A glutamine on one of the target's helices lies against the long CDR3 loop of a nanobody, hydrogen-bonding to both side chain and backbone. The target is a bacterial VapC family toxin from a type II toxin-antitoxin system, and the nanobody is a designed binder of 123 residues. Every gain, loss or lack of change described here is a computational estimate, as is every structure; none is measured.

Target sequence: MIVLDASAAIDYLVDGGERGDWVRERLPRGAGLAAPHVIDLEVVSGLRRLLACADVTRRQAENGLTDFGELHLTRYPMTIFLDRIWRLRTMLTPYDAAYVALGEALGSPLLTTDARLQAHGHRAAIVAFPG

Starting nanobody: QVQLQESGGGLVQAGGSLRLSCAASGRTSSLHAMGWFRQAPGKEREFVTAIALEDGETNYADSVKGRFTISRDNAKNTAYLQMNSLKPEDTAVYYCAGYASDGDTYPKRKRYWGQGTQVTVSS

Predicted starting complex, target first:
């Protein structure tokens, strides 16, 4: 079981370089991906932002969204984690804290391409792209 | 392996207009879009606008919508930025950006930058 954050999902979906390759090499085969439900909106928002700045083409963004829909991803509601998210508020945004809280609860590593999530003060194992 | 050259910057009074050009050379067939960023003194470089070269779809930062218009001439590998109703807040170095990628799935993406051209809007 691996918790997938939005940065890693986006790089998995639309990056053919080192970041995307790094994520694709670490995804489990078959079942075993987890995320907060909010990942759906974060992925759409990230693809929209990349398209608006011309970092991807429309076809690339649309292919990415299709591929995201095909991921075997177990989504979790965040209501039962609100107290933990709140306690992390001094170190992490609520969006980042949601992924960390899920990783703590599942005893599962959090896969990210955003190294800032390696902050102290939580118990989630962070697997971050070393760039 | 794409070179970008801006031209057309200068000094203009508030309310005035300028037209910037950006000529692309080299392996331009890999470009899917061209655009403009700007950087004011002491600030980060920010997106201004981009145009998709295949279908001409445009996007603009909110701060320039209605005043700036991007266009392209694919035969000349050139993008243009028409800047109207200029404000002192538009003062910045304007950088042309070129966007390349190598496919529709898991693309290897690359961005090219020009040298920049100064635009100064006096009050």
């Amino acid at each position: 079981m691996i918790v997938l954050d939005a940065s890693a999902a986006i790089d998995y979906l639309v990056d053919g370089g080192e970041r995307g390759d790094w994520v694709r090499e670490r995804l489990p085969r078959g079942a075993g991906l987890a995320a907060p439900h909010v990942i759906d909106l974060e992925v759409v928002s990230g693809l929209r932002r990349l398209l608006a700045c011309a970092d991807v083409t429309r076809r690339q963004a649309e292919n990415g969204l299709t591929d995201f829909g095909e991921l075997h991803l177990t989504r979790y509601p965040m209501t039962i984690f609100l107290d933990r998210i709140w306690r992390l508020r001094t170190m992490l945004t609520p969006y980042d804290a949601a992924y960390v809280a899920l990783g703590e609860a599942l005893g599962s590593p959090l896969l990210t391409t955003d190294a800032r999530l390696q902050a102290h003060g939580h118990r989630a194992a962070i697997v971050a792209f070393p760039g | 392996q794409v070179q970008l050259q801006e031209s057309g910057g200068g000094l203009v009074q508030a309310g005035g207009s300028l037209r910037l050009s950006c000529a692309a050379s080299g392996r331009t067939s890999s470009l899917h879009a061209m655009g403009w960023f700007r950087q004011a003194p002491g600030k980060e470089r920010e997106f201004v606008t981009a145009i998709a070269l295949e279908d001409g779809e445009t996007n603009y930062a909110d701060s320039v919508k209605g005043r700036f218009t991007i266009s392209r001439d694919n035969a000349k590998n050139t993008a243009y930025l028409q800047m109207n109703s200029l404000k002192p807040e538009d003062t910045a170095v304007y950088y042309c950006a070129g966007y390349a990628s190598d496919g529709d799935t898991y693309p290897k993406r690359k961005r090219y930058w020009g040298q920049g051209t100064q635009v100064t809007v006096s009050s």

Residues are numbered sequentially along each chain, without an antibody numbering scheme. The glutamine is target Gln60, which shares its helix with Arg58, Arg59, Asn63 and Asp67. Just before that helix come the helical residues Leu51 to Cys53 and a loop from Ala54 to Thr57, while Leu13 to Gly16 and Arg24 form another patch of the site. Each mutant is built from and compared with the reference, the best design so far, which at first is the starting nanobody.

Carrying Ala33Gly, the nanobody is probably a much weaker binder than the reference. Ala33 in CDR1 only grazes target Ala54, yet the glycine mutant cannot be placed on the target with confidence. So slight a contact does not explain the loss, although glycine may loosen the backbone or remove packing within the nanobody. Alanine stays.

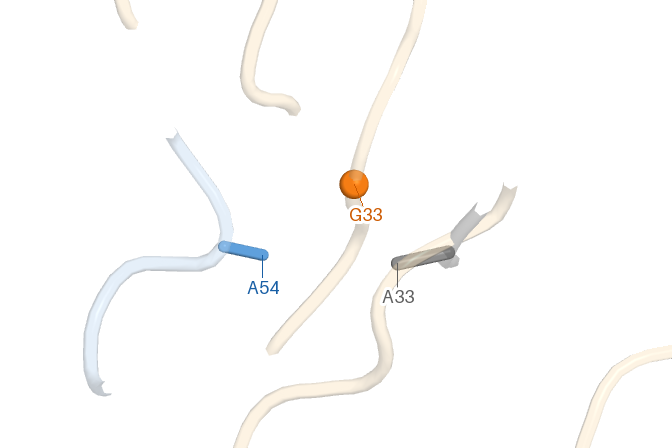
Binder mutation Ala33Gly beside target Ala54, with the old side chain in gray, the new one in orange and target residues in blue. The close-ups each come from a single predicted structure, whose polar contacts are dashed; the text counts only contacts that most of the models share.

The double mutant Tyr99Ile and Gly103Ala is classed by prediction as strongly affinity-reducing. In the reference CDR3, Tyr99 hydrogen-bonds to the backbone of target Cys53 and rests against target Ala54, while the backbone of Gly103 bonds to target Gln60. The mutant yields no reliable complex. An isoleucine side chain cannot hydrogen-bond, and alanine disfavors some backbone angles open to glycine, so either mutation could be responsible. Neither is kept.

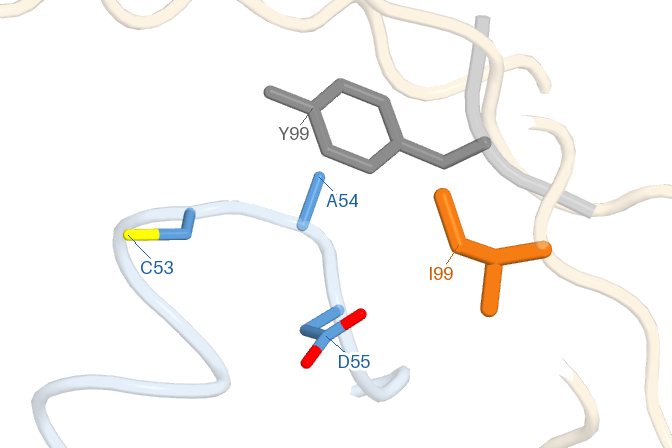
Binder mutation Tyr99Ile with target Cys53, Ala54 and Asp55.

With Arg111Lys, predicted affinity is retained at about the level of the reference. Arg111 in CDR3 forms a salt bridge with target Asp55, and lysine forms it too. This suggests that the position needs a positive charge on a long side chain more than it needs arginine's particular geometry. The reference keeps its arginine.

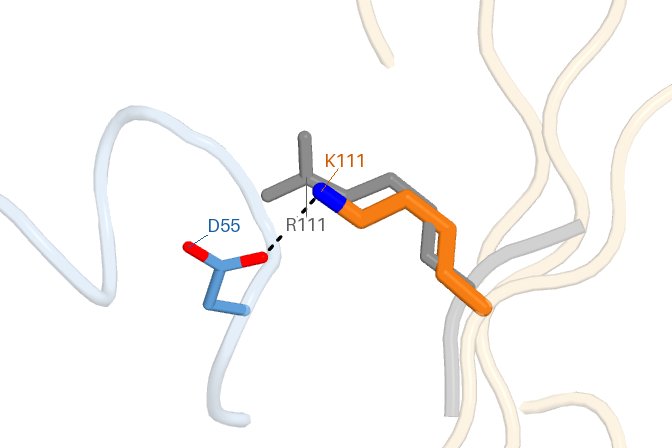
Binder mutation Arg111Lys with target Asp55.

In silico, the affinity of the mutant combining Thr105Asn and Tyr106Lys improves over the reference. At CDR3 position 105, threonine brushes target Asn63 and Asp67, whereas asparagine has no consistent partner in this model. At position 106, tyrosine lies against target Leu13 and Arg24, whereas lysine makes a salt bridge with target Asp67. Binder Tyr99 also comes to rest on target Asp55. The new charge pair is a plausible source of the gain, but the two mutations are not tested apart, so neither can take the credit. Both pass into the new reference.

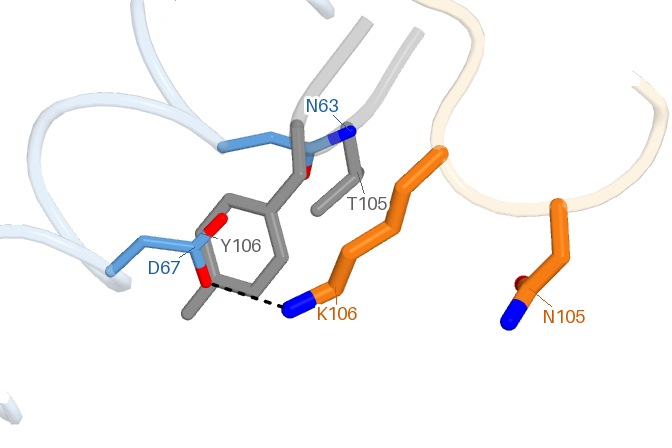
Binder mutations Thr105Asn and Tyr106Lys with target Asn63 and Asp67, the earlier binder superimposed on the mutant's pose.

Carrying His32Phe, the nanobody probably binds about as well as the reference. His32 in CDR1 hydrogen-bonds to the backbone of target Ala54 and Asp55 and leans on target Thr57. Phenylalanine gives up those bonds and lies along target Asp55, Val56 and Thr57. Elsewhere, binder Lys108 gains contact with target Leu13, and binder Arg109 bonds to the backbone of target Asp55. The added contacts appear to offset the lost ones, and histidine remains.

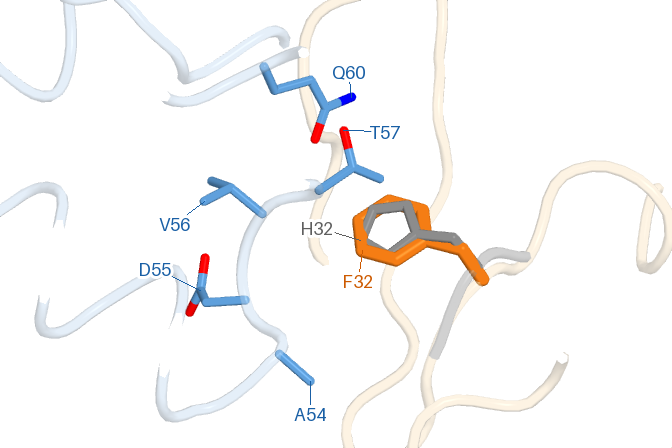
Binder mutation His32Phe with target Ala54, Asp55, Val56, Thr57 and Gln60.

The Lys110Tyr mutant is computed to be strongly affinity-reducing. Lys110 in CDR3 sits against target Gly16, and with tyrosine there the binding arrangement becomes uncertain. A rigid ring may fit poorly where a flexible chain meets the target's backbone, or the positive charge may matter, but the modest original contact does not settle the question. Lysine is kept.

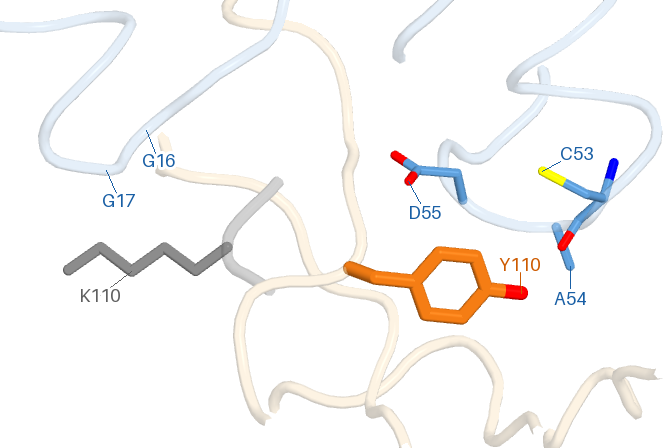
Binder mutation Lys110Tyr, superimposed on the reference pose, with target Gly16, Gly17, Cys53, Ala54 and Asp55.

With Lys108Met, predicted affinity is greatly diminished versus the reference. Lys108 in CDR3 lies against target Val14, Asp15, Gly16 and Arg24, which puts its positive charge close to that of the arginine. Methionine would remove this apparent repulsion while keeping a similar length, yet it gives no dependable complex. Perhaps the charge is useful near the acidic target Asp15, or helps keep the loop solvated. A nearby like charge is not enough to show that a residue is harmful, and Lys108 stays.

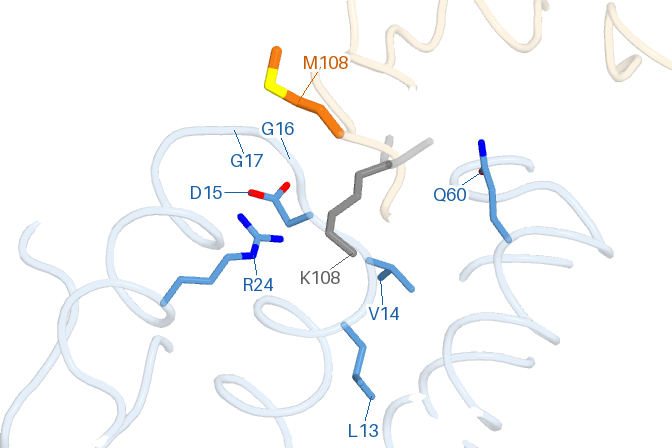
Binder mutation Lys108Met with target Leu13 to Gly17, Arg24 and Gln60.

In silico, the affinity of the Ser101Ala mutant declines sharply relative to the reference. Ser101 in CDR3 hydrogen-bonds to target Gln60, and the alanine mutant has no well-defined position on the target. Because alanine is serine without the hydroxyl group, the simplest inference is that this bond helps anchor the loop. Serine is retained.

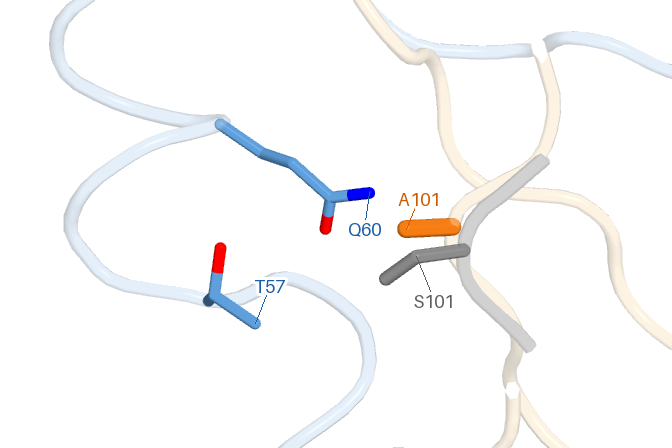
Binder mutation Ser101Ala with target Thr57 and Gln60.

Carrying His32Gln, the nanobody is expected to bind far more weakly than the reference. Glutamine could in principle replace the hydrogen bonds from histidine to the backbone of target Ala54 and Asp55, but no convincing complex emerges. Phenylalanine, which cannot make those bonds, is tolerated here. Taken together, the two mutants suggest that a flat ring against target Thr57 and its neighbors matters more than polarity. Histidine again stays.

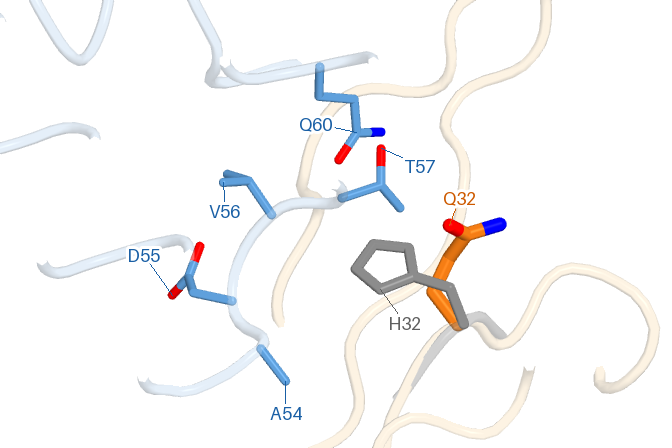
Binder mutation His32Gln, superimposed on the reference pose, with target Ala54 to Thr57 and Gln60.

The Pro107Thr mutant is classed by prediction as affinity-neutral. In the current reference, Pro107 in CDR3 makes only glancing contact with target Gln60. Threonine settles against target Asn63, while the backbone of binder Lys106 gains a hydrogen bond to target Gln60 and binder Lys108 reaches target Leu13. The loop seems able to adjust around a compact, branched side chain at little net cost. The mutation is not carried forward.

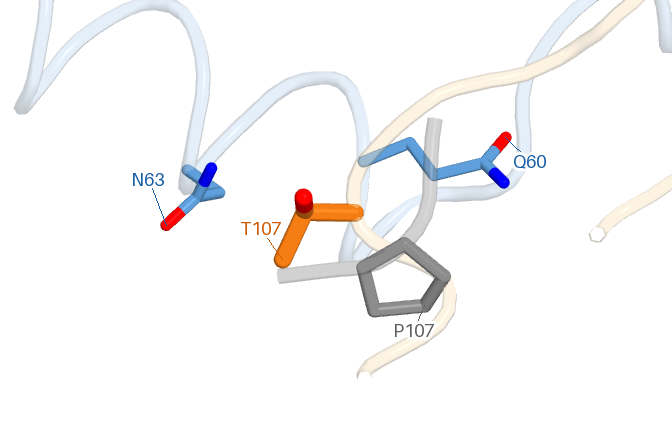
Binder mutation Pro107Thr with target Gln60 and Asn63.

With Ser101Gly, predicted affinity is diminished versus the reference. The hydrogen bond to target Gln60 gives way to a marginal contact, and binder His32 loses its bond to the backbone of target Ala54. Both replacements for Ser101 remove the hydroxyl and both fare worse, which supports its role as an anchor. The contacts do not explain why glycine costs less than alanine. The reference is unchanged.

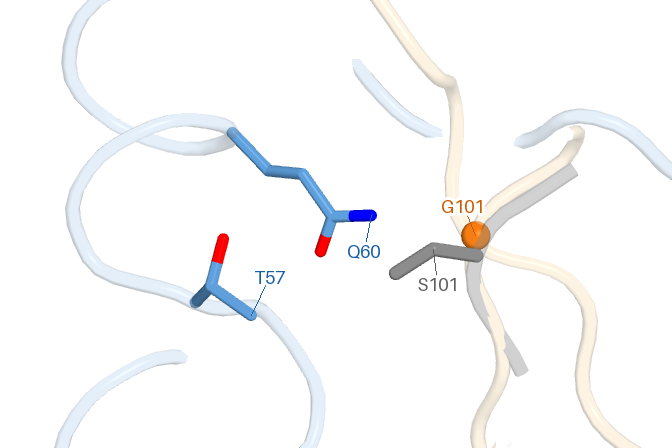
Binder mutation Ser101Gly with target Thr57 and Gln60.

In silico, the affinity of the Tyr99Arg mutant improves over the reference. At this stage Tyr99 in CDR3 simply rests on target Asp55. Arginine preserves that packing and adds a salt bridge to the same residue, so the gain probably comes from matching the aspartate's charge without giving up contact. This mutant becomes the reference, with Arg99 joining Asn105 and Lys106.

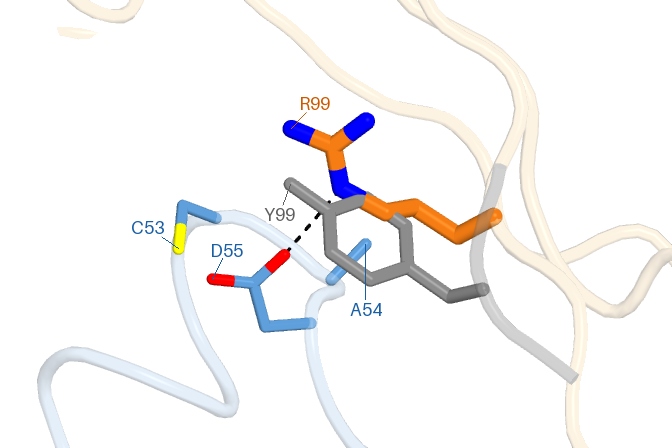
Binder mutation Tyr99Arg with target Cys53, Ala54 and Asp55.

Carrying Pro107Gly, the nanobody is predicted to be a much weaker binder than the reference. In this reference, Pro107 nestles against target Val14 and Gln60 and shares a backbone hydrogen bond with target Gly16. Glycine keeps the bond but loses the packing. The effects spread: binder Asp104 loses its salt bridge with target Arg59 and its backbone bond to target Asn63, and binder His32 loses its bond to target Ala54, although binder Arg109 gains packing against target Asp15. Since threonine is tolerated in the earlier reference, the position probably needs some bulk and backbone restraint, and glycine offers neither. Proline stays.

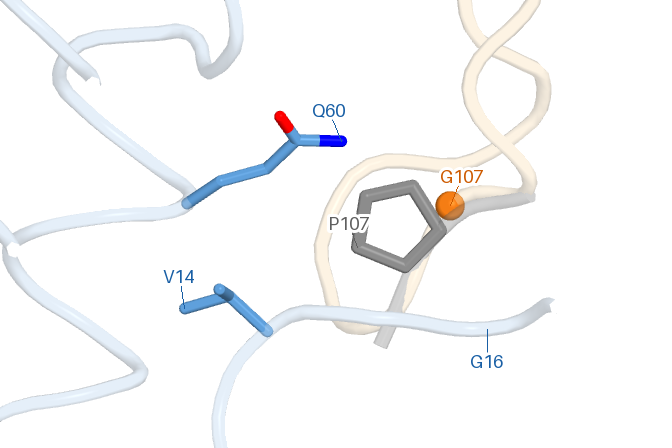
Binder mutation Pro107Gly with target Val14, Gly16 and Gln60.

The Ala52Phe mutant is computed to be affinity-enhancing. The binder's Ala52, in CDR2, has no lasting contact with the target, whereas phenylalanine reaches target Leu51 and Ala54. Binder Asn59 also gains hydrogen bonds to the backbone of target Leu51 and the target's own Ala52. The ring appears to cover a nonpolar patch beyond the reach of a methyl group, and it may seat the neighboring part of CDR2 more closely. Phe52 enters the reference.

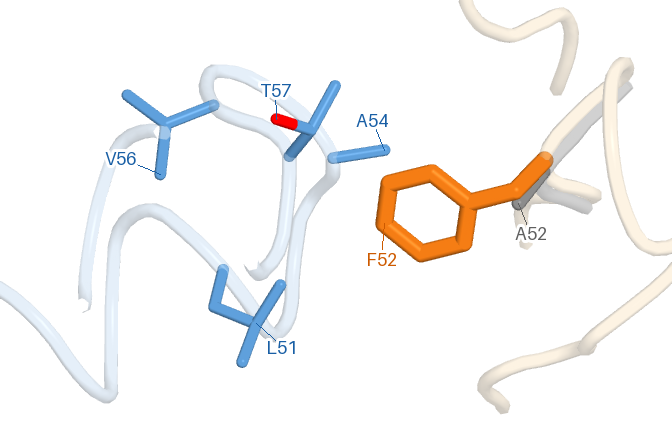
Binder mutation Ala52Phe with target Leu51, Ala54, Val56 and Thr57.

With Glu54Pro, predicted affinity falls far below that of the reference. Glu54 in CDR2 forms a salt bridge with target Arg59, while proline finds no stable partner, and binder Asn59 loses its bond to the backbone of target Leu51. Proline both removes the charge and constrains the backbone, so the loss may reflect the missing salt bridge, a distorted loop or both. Glutamate is kept.

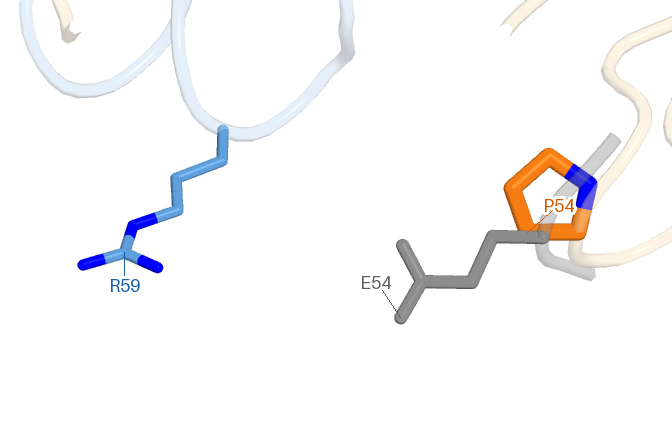
Binder mutation Glu54Pro with target Arg59.

The best design overall carries Ala52Phe, Tyr99Arg, Thr105Asn and Tyr106Lys. It is predicted to bind far better than the starting nanobody, and its interface is modelled with confidence.

Final nanobody: QVQLQESGGGLVQAGGSLRLSCAASGRTSSLHAMGWFRQAPGKEREFVTAIFLEDGETNYADSVKGRFTISRDNAKNTAYLQMNSLKPEDTAVYYCAGRASDGDNKPKRKRYWGQGTQVTVSS

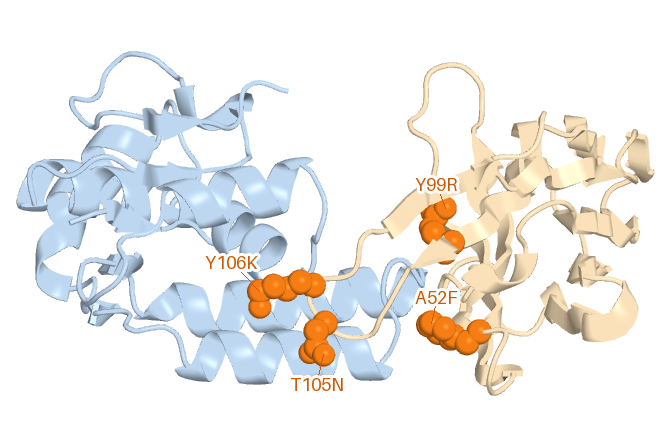
The whole final complex, with the target in pale blue, the binder in pale orange and the side chains that differ from the start as orange spheres.

The predictions favor a binder that answers the target's charges one region at a time. Target Asp55 pairs with binder Arg99 and Arg111, and lysine serves about equally well at position 111. Target Asp67 pairs with binder Lys106, whose benefit is seen only together with Asn105, a residue that hydrogen-bonds to target Asn63 in the final model. Target Arg58 and Arg59 take acidic partners, supplied in that model by binder Glu57 and Glu54 respectively.

Around these charge pairs, the predictions favor a large nonpolar side chain at binder position 52 against target Leu51 and Ala54, and a ring, either histidine or phenylalanine, at position 32 against target Thr57. Target Gln60 appears to want the hydroxyl of binder Ser101, with proline or a compact residue such as threonine nearby at position 107. The binder changes they disfavor are glycine at 33 or 107, loss of the hydroxyl at 101, glutamine at 32, proline at 54, isoleucine at 99 combined with alanine at 103, and the exchange of Lys108 for methionine or Lys110 for tyrosine.